# Fitting an antibody to the strands and loops of a PH domain

How do you cover a patch of greasy side chains bordered by charged and polar groups? Burying the patch is usually rewarding, but any polar neighbor taken out of water needs a new partner. That is the problem posed by this site on the PH domain of UDP-sugar-dependent glycosyltransferase 52 from Dictyostelium discoideum.

Target sequence: DYVLENYLYKKGDFFWKKYWFVLTPDSISWYKSSILKETHYPNGTILLSKIVTVDKLDPEETGKPFCLQIMTNTSIHLIQLDTEPQLEHWYHEINRMQK

Starting antibody Fv: VH: QITLKESGPTLVKPTQTLTLTCTVSGFEYYVNVVNWIRQPPGKALEWLGVILNKNLKFYNAAFMSRLTITKDNSKNQVVLTMNNMDPVDTATYYCARDTVRSGRIITAYWGQGTLVTVSS VL: DIQMTQSPSSLSASVGDRVTITCKASQDISKYLAWYQQKPGKAPKLLIYDASKRYTGVPDRFSGSGYGTDFTFTISSLQPEDIATYFCQQLYTFPYTFGQGTKLEIK

Here is the predicted structure of the unmutated complex.
């Protein structure tokens, strides 16, 4: 039912926070922890059909490596992967499912 | 502290091309999204378009045929070019930068505006 | 394009009055609406986003409410420095359209 899931960091207004992210063919959702996925509504959800752009951002832009920016008409989300291969994997899968 | 400043003020003759430069300073956050917005005297604000990271652009369809927005990151500048100016294009032009609060796009940082007058 | 219609176009009120301005969208925009204050010769200043959230540094007397198509902006007790034109803007979809504005004056 899901394509990818992992703990990732997401930029809040002031701090990066860790969330359990779940990518499905329809959406990207995040939860406080992987356990809460089973019993709770997600803290947030991005419908893939609403994505305007997905961009890999350079460390100079964010101050951190391996960052992915996801923009919809109403929102911008910045997430950080642990490694370059993870960044490429999530970037590739999100873009593949938009085609 | 994020600041934006438009070049000008500018006097342009009908049919000529307008070029405005927005210089952005003091920012180092991931949201690198700059809008151009204008306000004809005594009238509502009009959103012209936006330029994003990686030079992706969206234009208001009403202006799309004569509007170009470009970005020069080495100079921290965003440039508006509008062809075939007409007296009805007389307005104060603003560049404005988005930021994010709780995931939502908000247009919080505005330049002071620059008057563009189109007349013979 | 989504049309944003404000009411009233102008308004006179006394210091201390409660002031209410409305904004109507031509289609459902959920909560994606902002309110701005603009003083003569100045750029707009963001007051409210997401229909009801005050931006940083905005006094408590400014508030907003609404969802869908009908939105309300309120100044609970008008102050002399609140003389300005007030605009709504939808941020639901491009182009991000603005209301025509409400000019607020002190009696």
């Amino acid at each position: 039912d899901y394509v990818l899931e992992n703990y990732l960091y997401k930029k809040g207004d002031f701090f990066w926070k860790k969330y359990w992210f779940v990518l499905t063919p329809d959406s990207i959702s995040w939860y406080k922890s992987s356990i809460l996925k089973e019993t709770h509504y997600p803290n947030g959800t991005i419908l893939l059909s609403k994505i305007v752009t997905v961009d890999k951002l350079d460390p100079e832009e964010t101050g951190k490596p391996f960052c992915l920016q996801i923009m919809t008409n109403t929102s911008i989300h910045l997430i950080q992967l642990d490694t370059e291969p993870q960044l490429e994997h999530w970037y590739h899968e999100i873009n593949r499912m938009q085609k | 502290q994020i600041t934006l400043k438009e070049s000008g003020p500018t006097l342009v003759k009908p049919t000529q091309t307008l070029t405005l430069t927005c210089t952005v300073s003091g920012f180092e956050y991931y949201v690198n999204v700059v809008n151009w917005i204008r306000q004809p005297p005594g009238k509502a604000l009009e959103w012209l378009g936006v330029i994003l990271n990686k030079n992706l652009k969206f234009y208001n369809a009403a202006f799309m045929s004569r509007l170009t927005i470009t970005k020069d990151n080495s100079k921290n500048q965003v440039v508006l070019t509008m062809n075939n100016m007409d007296p009805v294009d007389t307005a104060t032009y603003y560049c404005a930068r988005d930021t994010v609060r709780s995931g939502r796009i908000i247009t919080a940082y505005w330049g002071q505006g620059t008057l563009v007058t189109v007349s013979s | 394009d989504i049309q944003m219609t404000q009411s009233p176009s102008s308004l006179s009120a006394s210091v201390g009055d409660r002031v209410t301005i409305t904004c109507k969208a031509s289609q459902d925009i959920s909560k994606y609406l902002a309110w701005y204050q603009q003083k003569p010769g100045k750029a707009p200043k963001l007051l409210i986003y997401d229909a009801s959230k005050r931006y940083t540094g905005v006094p408590d007397r400014f508030s907003g409410s609404g969802y869908g198509t009908d939105f309300t902006f309120t100044i609970s007790s008008l102050q002399p420095e609140d003389i300005a034109t007030y605009f709504c803007q939808q941020l639901y979809t491009f182009p991000y359209t603005f209301g025509q504005g409400t000019k607020l004056e002190i009696k």

All structures and binding outcomes here are predictions from modeled complexes, not measurements. Antibody residues carry a VH or VL label, and unlabeled residues belong to the target. Numbering is sequential along each chain.

At the start, VH Y30, V31, V100 and I105 gather around the target's I76. The third VH loop pairs its backbone with T74 and I76, while VL meets N73 and T74. Each design is compared with the parent sequence, meaning the best one so far.

## VH N53Y + V100K + I105L

In the parent sequence, VH N53 hydrogen-bonds to Q69, VH V100 rests against I76, and VH I105 lies along T74, S75 and I76. This design is predicted to bind much more weakly, and its placement on the target is uncertain. A lysine charge beside hydrophobic I76 may be costly, although the three effects cannot be separated.

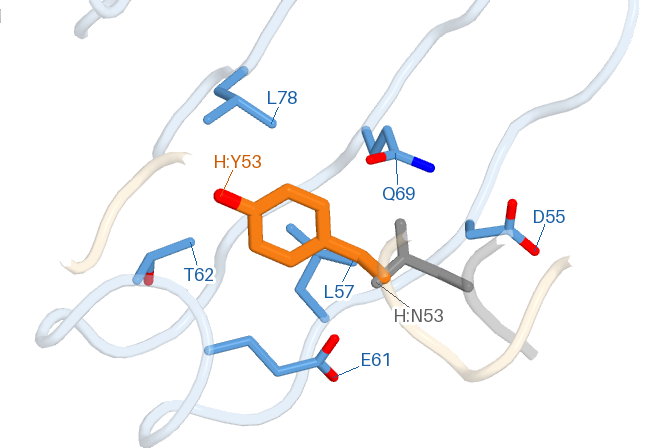
VH N53Y, with the old side chain gray, the new one orange, and target residues including D55, E61 and Q69 blue. Only one of the repeated predictions is pictured each time, with dashes for its possible hydrogen bonds; the text follows the consensus of the predictions, so the two can differ.

## VH L52Y + N53S + VL Y96F

VH L52 leans on M71, VH N53 bonds to Q69, and VL Y96 hydrogen-bonds to the N73 backbone. The calculation strongly disfavors the combination and yields no reliable complex. Crowding at M71 and lost hydrogen bonds are possible causes, but neither is established.

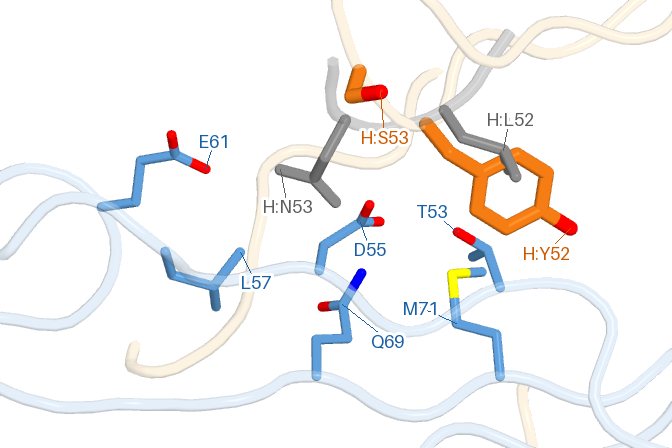
VH L52Y + N53S near target T53, Q69 and M71.

## VH R101Q + S102N + VL Y96L

VH R101 grazes D13, VH S102 makes a backbone hydrogen bond with it, and VL Y96 bonds to N73. Replacing all three is expected to reduce affinity sharply. No dependable pose emerges, so a role for the positive charge lost near D13 is only a guess.

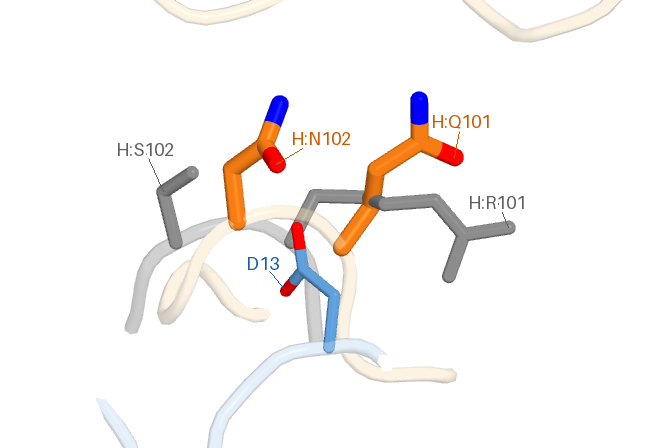
VH R101Q + S102N laid onto the parent pose beside target D13.

## VH Y30I + V100K + S102Y + VL L91Q

VH Y30 covers I76 and L78, VH V100 also meets I76, and VH S102 bonds to D13. VL L91 only brushes N73 and T74. Together, these mutations are predicted to diminish binding. The new contacts are unresolved, though disturbing two hydrophobic partners of I76 could contribute.

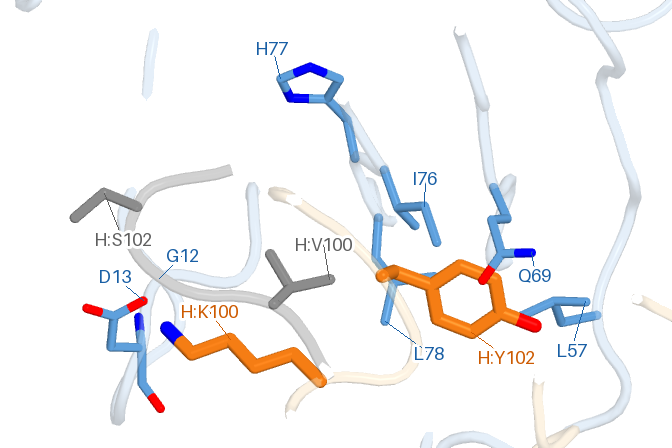
VH V100K + S102Y laid onto the parent pose, with target D13, I76 and L78.

## VH N53H + S102K + I105M + VL Y92D

Here the old contacts are VH N53 with Q69, VH S102 with D13, and VH I105 with T74 through I76, while VL Y92 skims N73 and T74. Predicted binding is essentially unchanged, and the parent sequence stays.

VH H53 now touches D55 and L57 and hydrogen-bonds to E61. VH K102 and M105 preserve the backbone bonds, the methionine also reaches the target's M71, and VL D92 remains peripheral. These may be tolerated swaps, or gains and losses that cancel.

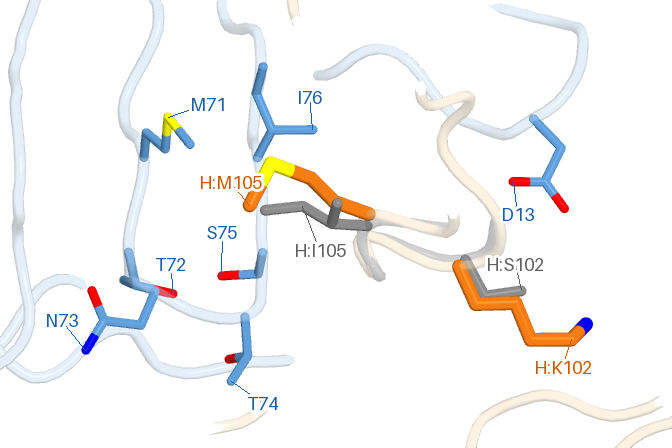
VH S102K + I105M with target D13 and M71 through I76.

## VH Y30M + I105V + VL Y32L

VH Y30 lies over I76 and L78, VH I105 follows T74 through I76, and VL Y32 presses on T74. Their replacement is computed to be highly unfavorable, leaving no well-defined pose. Since all three new residues are hydrophobic, size and shape probably matter here as well as greasiness.

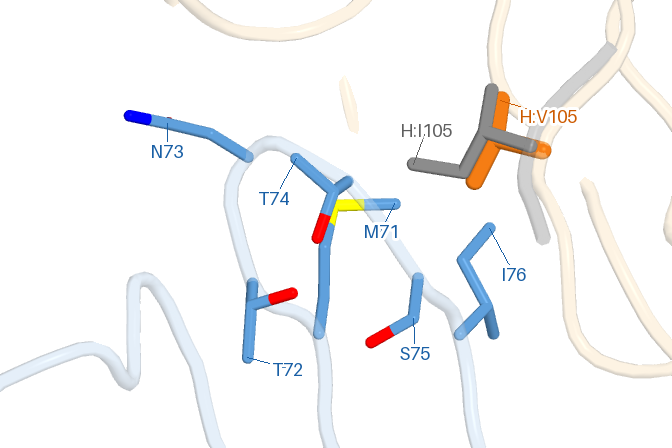
VH I105V beside target T74, S75 and I76.

## VH S102Y

This mutation puts an aromatic ring on VH S102, the backbone hydrogen-bond partner of D13. The design is predicted to bind more weakly. Its geometry is uncertain, but a rigid ring may be hard to accommodate at this point in the loop.

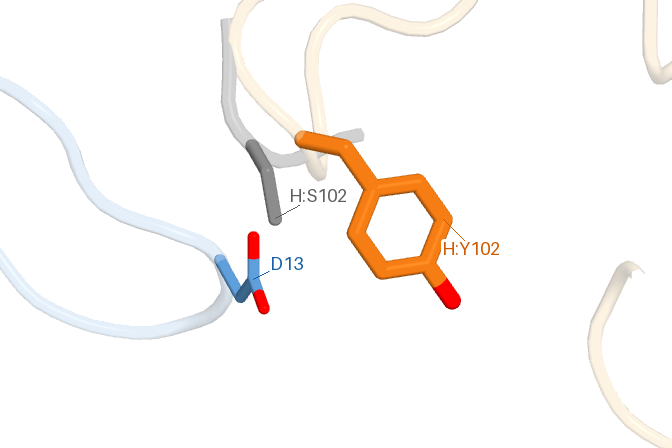
VH S102Y next to target D13.

## VH V33I + K54R + G103D

VH V33 scarcely reaches I76, VH K54 rests on D55, and VH G103 pairs backbone to backbone with I76. The set is predicted to boost binding greatly, and it becomes the parent sequence.

VH I33 now fits against M71 and I76. VH R54 touches D55 and L57, bonds to the K56 backbone and forms a salt bridge with E61. VH D103 keeps the backbone pairing while adding a salt bridge to K10 and contact with H77. Next door, VH R104 gains hydrogen bonds to T74. Fuller packing and complementary charges likely both help, though this design alone cannot divide the credit.

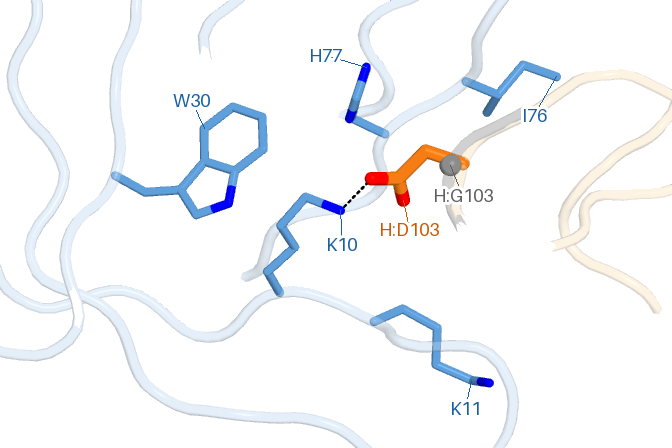
VH G103D among target K10, I76 and H77.

## VH R104S

VH R104 now lies against T74 and hydrogen-bonds to both its backbone and side chain. Shortening it to serine is expected to enhance affinity, so the mutation is carried forward.

VH S104 makes only glancing contact with T74 and S75. Elsewhere, VH Y30 loses contacts with K11 and E61, and VH N53 loses its bond to Q69. The contacts do not explain the gain. Perhaps immobilizing and desolvating the arginine costs more than its bonds return.

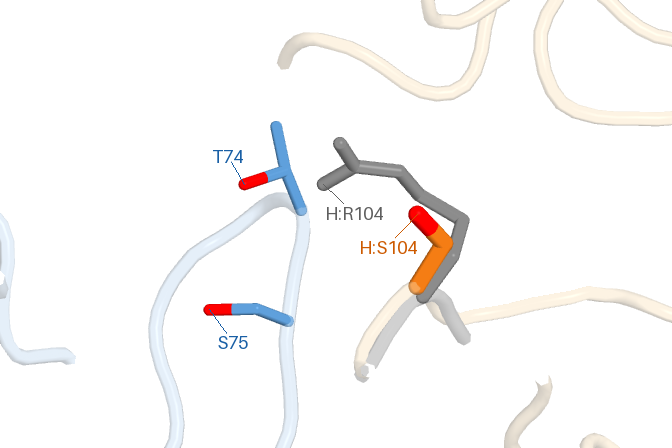
VH R104S beside target T74 and S75.

## VH D103N + I105N + VL Y32Q

VH D103 pairs with K10, VH I105 spans M71 and T74 through I76, and VL Y32 sits on T74. Turning all three into amides is strongly disfavored by the calculation. There is no trustworthy pose to inspect, but giving up a charge and two packing side chains at once is a plausible cause.

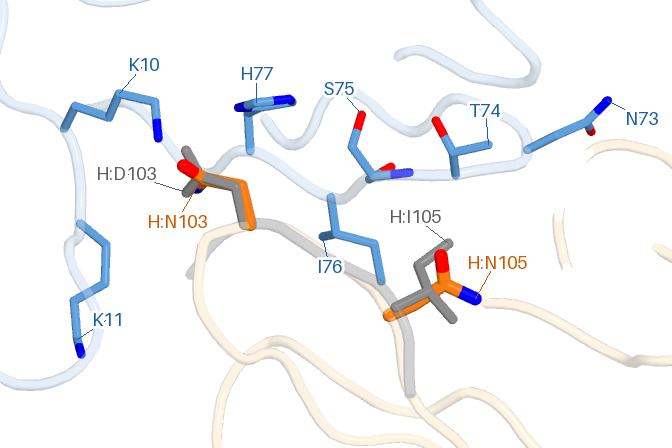
VH D103N + I105N with target K10, T74 and I76.

## VH L56I

VH L56 sits just within reach of V52 and T53. Switching to its isomer leaves predicted affinity about level, and the mutation is not kept. VH I56 settles against T53 while VH R54 loses its bond to K56, possibly an even trade.

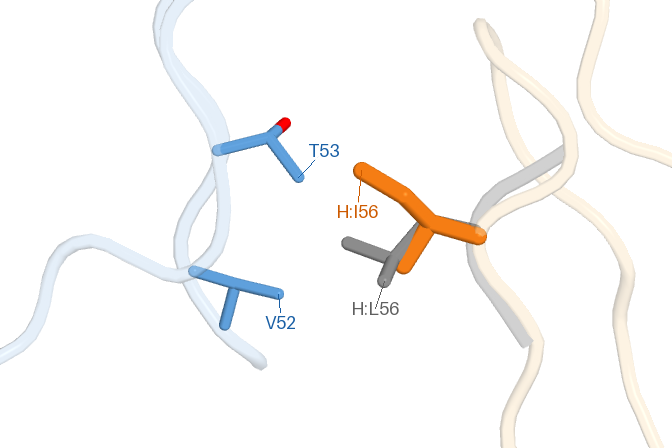
VH L56I near target V52 and T53.

## VH F58Y + VL T93N + P95R + Y96R

VH F58 contacts V52, VL T93 now only grazes N73, VL P95 has no steady partner, and VL Y96 bonds to the N73 backbone. This design is predicted to bind more tightly and becomes the parent sequence.

Neither new arginine holds a lasting target contact, and VH Y58 and VL N93 touch only lightly. VL F94 gains contact with M71 as VH L52 and I105 lose theirs, and VH R54 loses its bond to K56. The benefit may be indirect, through repacking around M71, and cannot be assigned to one mutation. The VL Y96 hydrogen bond appears dispensable, at least in this setting.

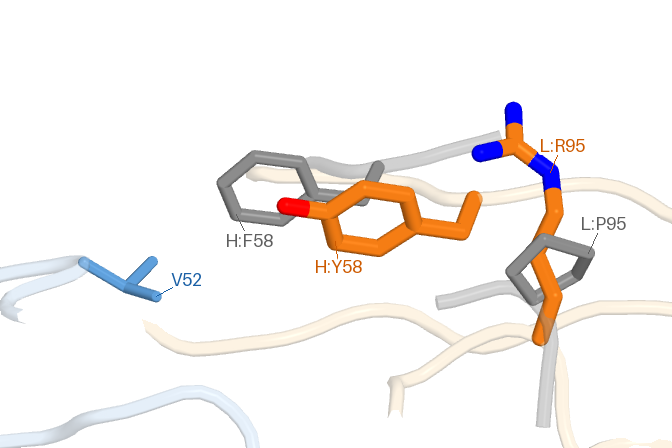
VH F58Y + VL P95R, with target V52.

## VH D103T

VH D103 has a salt bridge to K10, a backbone bond with I76 and contact with H77. Threonine here is predicted to diminish binding severely. It retains the I76 and H77 interactions but loses the salt bridge, which points to charge pairing with K10 as the aspartate's main contribution.

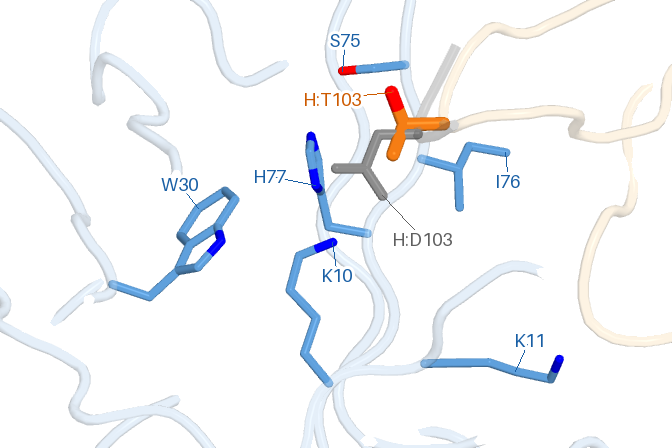
VH D103T among target K10, I76 and H77.

## VH S102I

VH S102 still makes its backbone hydrogen bond with D13. The change to isoleucine is computed to be unfavorable. That bond survives, so the contacts offer no explanation. Taken with tyrosine, the result suggests that bulky hydrophobic groups suit this polar spot poorly, whereas flexible, charged lysine may be tolerated.

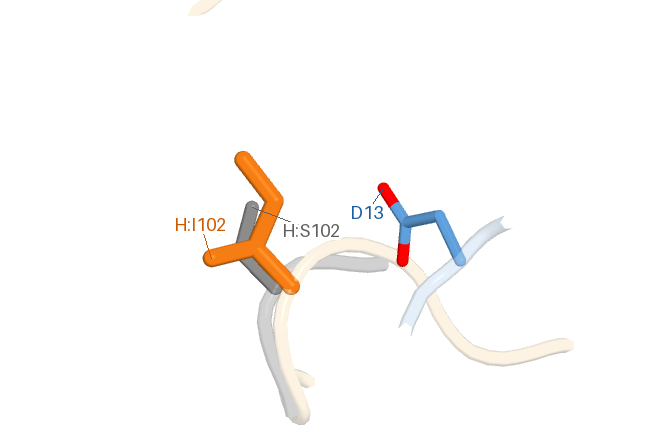
VH S102I next to target D13.

## VH L56K + Y58T + VL F94K

VH L56 brushes V52 and T53, VH Y58 skims V52, and VL F94 lies against M71 and N73. The new design is predicted to bind far more weakly.

VH K56 meets T53, VH T58 has no stable contact, and VL K94 shifts to V52. VH L52 and I105 return to the target's M71, and VH R54 regains its bond to K56. Losing the aromatic cover on M71 may outweigh these recoveries, although VL F94K is not tested alone.

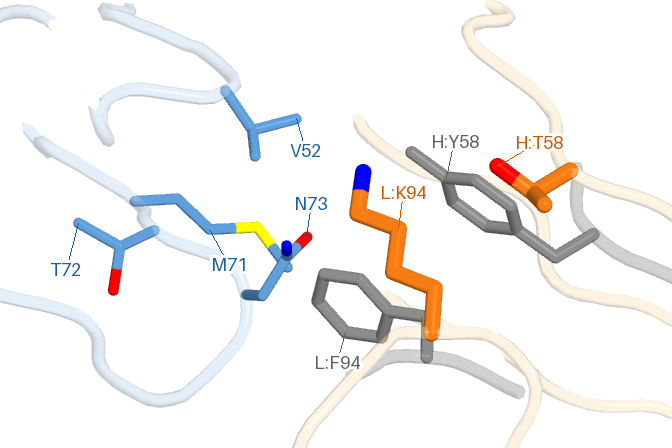
VH Y58T + VL F94K with target V52, M71 and N73.

## The resulting antibody

The best design carries VH V33I + K54R + F58Y + G103D + R104S and VL T93N + P95R + Y96R. It is predicted to bind much more tightly than the start, with a confidently modeled interface.

Final sequence: VH: QITLKESGPTLVKPTQTLTLTCTVSGFEYYVNIVNWIRQPPGKALEWLGVILNRNLKYYNAAFMSRLTITKDNSKNQVVLTMNNMDPVDTATYYCARDTVRSDSIITAYWGQGTLVTVSS VL: DIQMTQSPSSLSASVGDRVTITCKASQDISKYLAWYQQKPGKAPKLLIYDASKRYTGVPDRFSGSGYGTDFTFTISSLQPEDIATYFCQQLYNFRRTFGQGTKLEIK

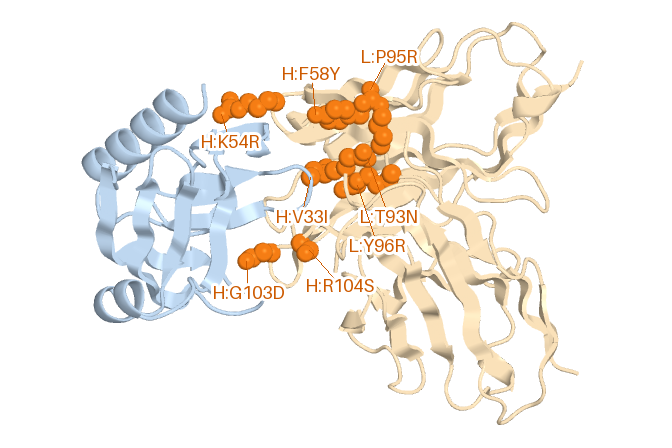
The final complex, with the target pale blue, the antibody pale orange, and side chains that differ from the start as orange spheres.

## What this target wants

The predictions favor a well-fitted hydrophobic center. VH V31, V100 and I105 supply aliphatic side chains for the target's I76, while VH I33 and VL F94 cover M71. Aromatic VH Y30 and VL Y32 meet L78 and T74, respectively. Backbone bonds from VH D103 and I105 hold the third VH loop against the target.

Around that center, they favor complementary charges. The clearest case is a carboxylate at VH 103 facing K10. VH R54, which ends up salt-bridged to D55, fits the pattern, though it is never tested alone. Small, polar serine is preferred over tyrosine or isoleucine at VH 102, and over arginine at VH 104.

The calculations argue against neutralizing VH D103 or placing hydrophobic bulk beside D13. With less certainty, because those mutations come in groups, they also discourage shrinking the side chains that cover M71, T74 and I76, or making them polar.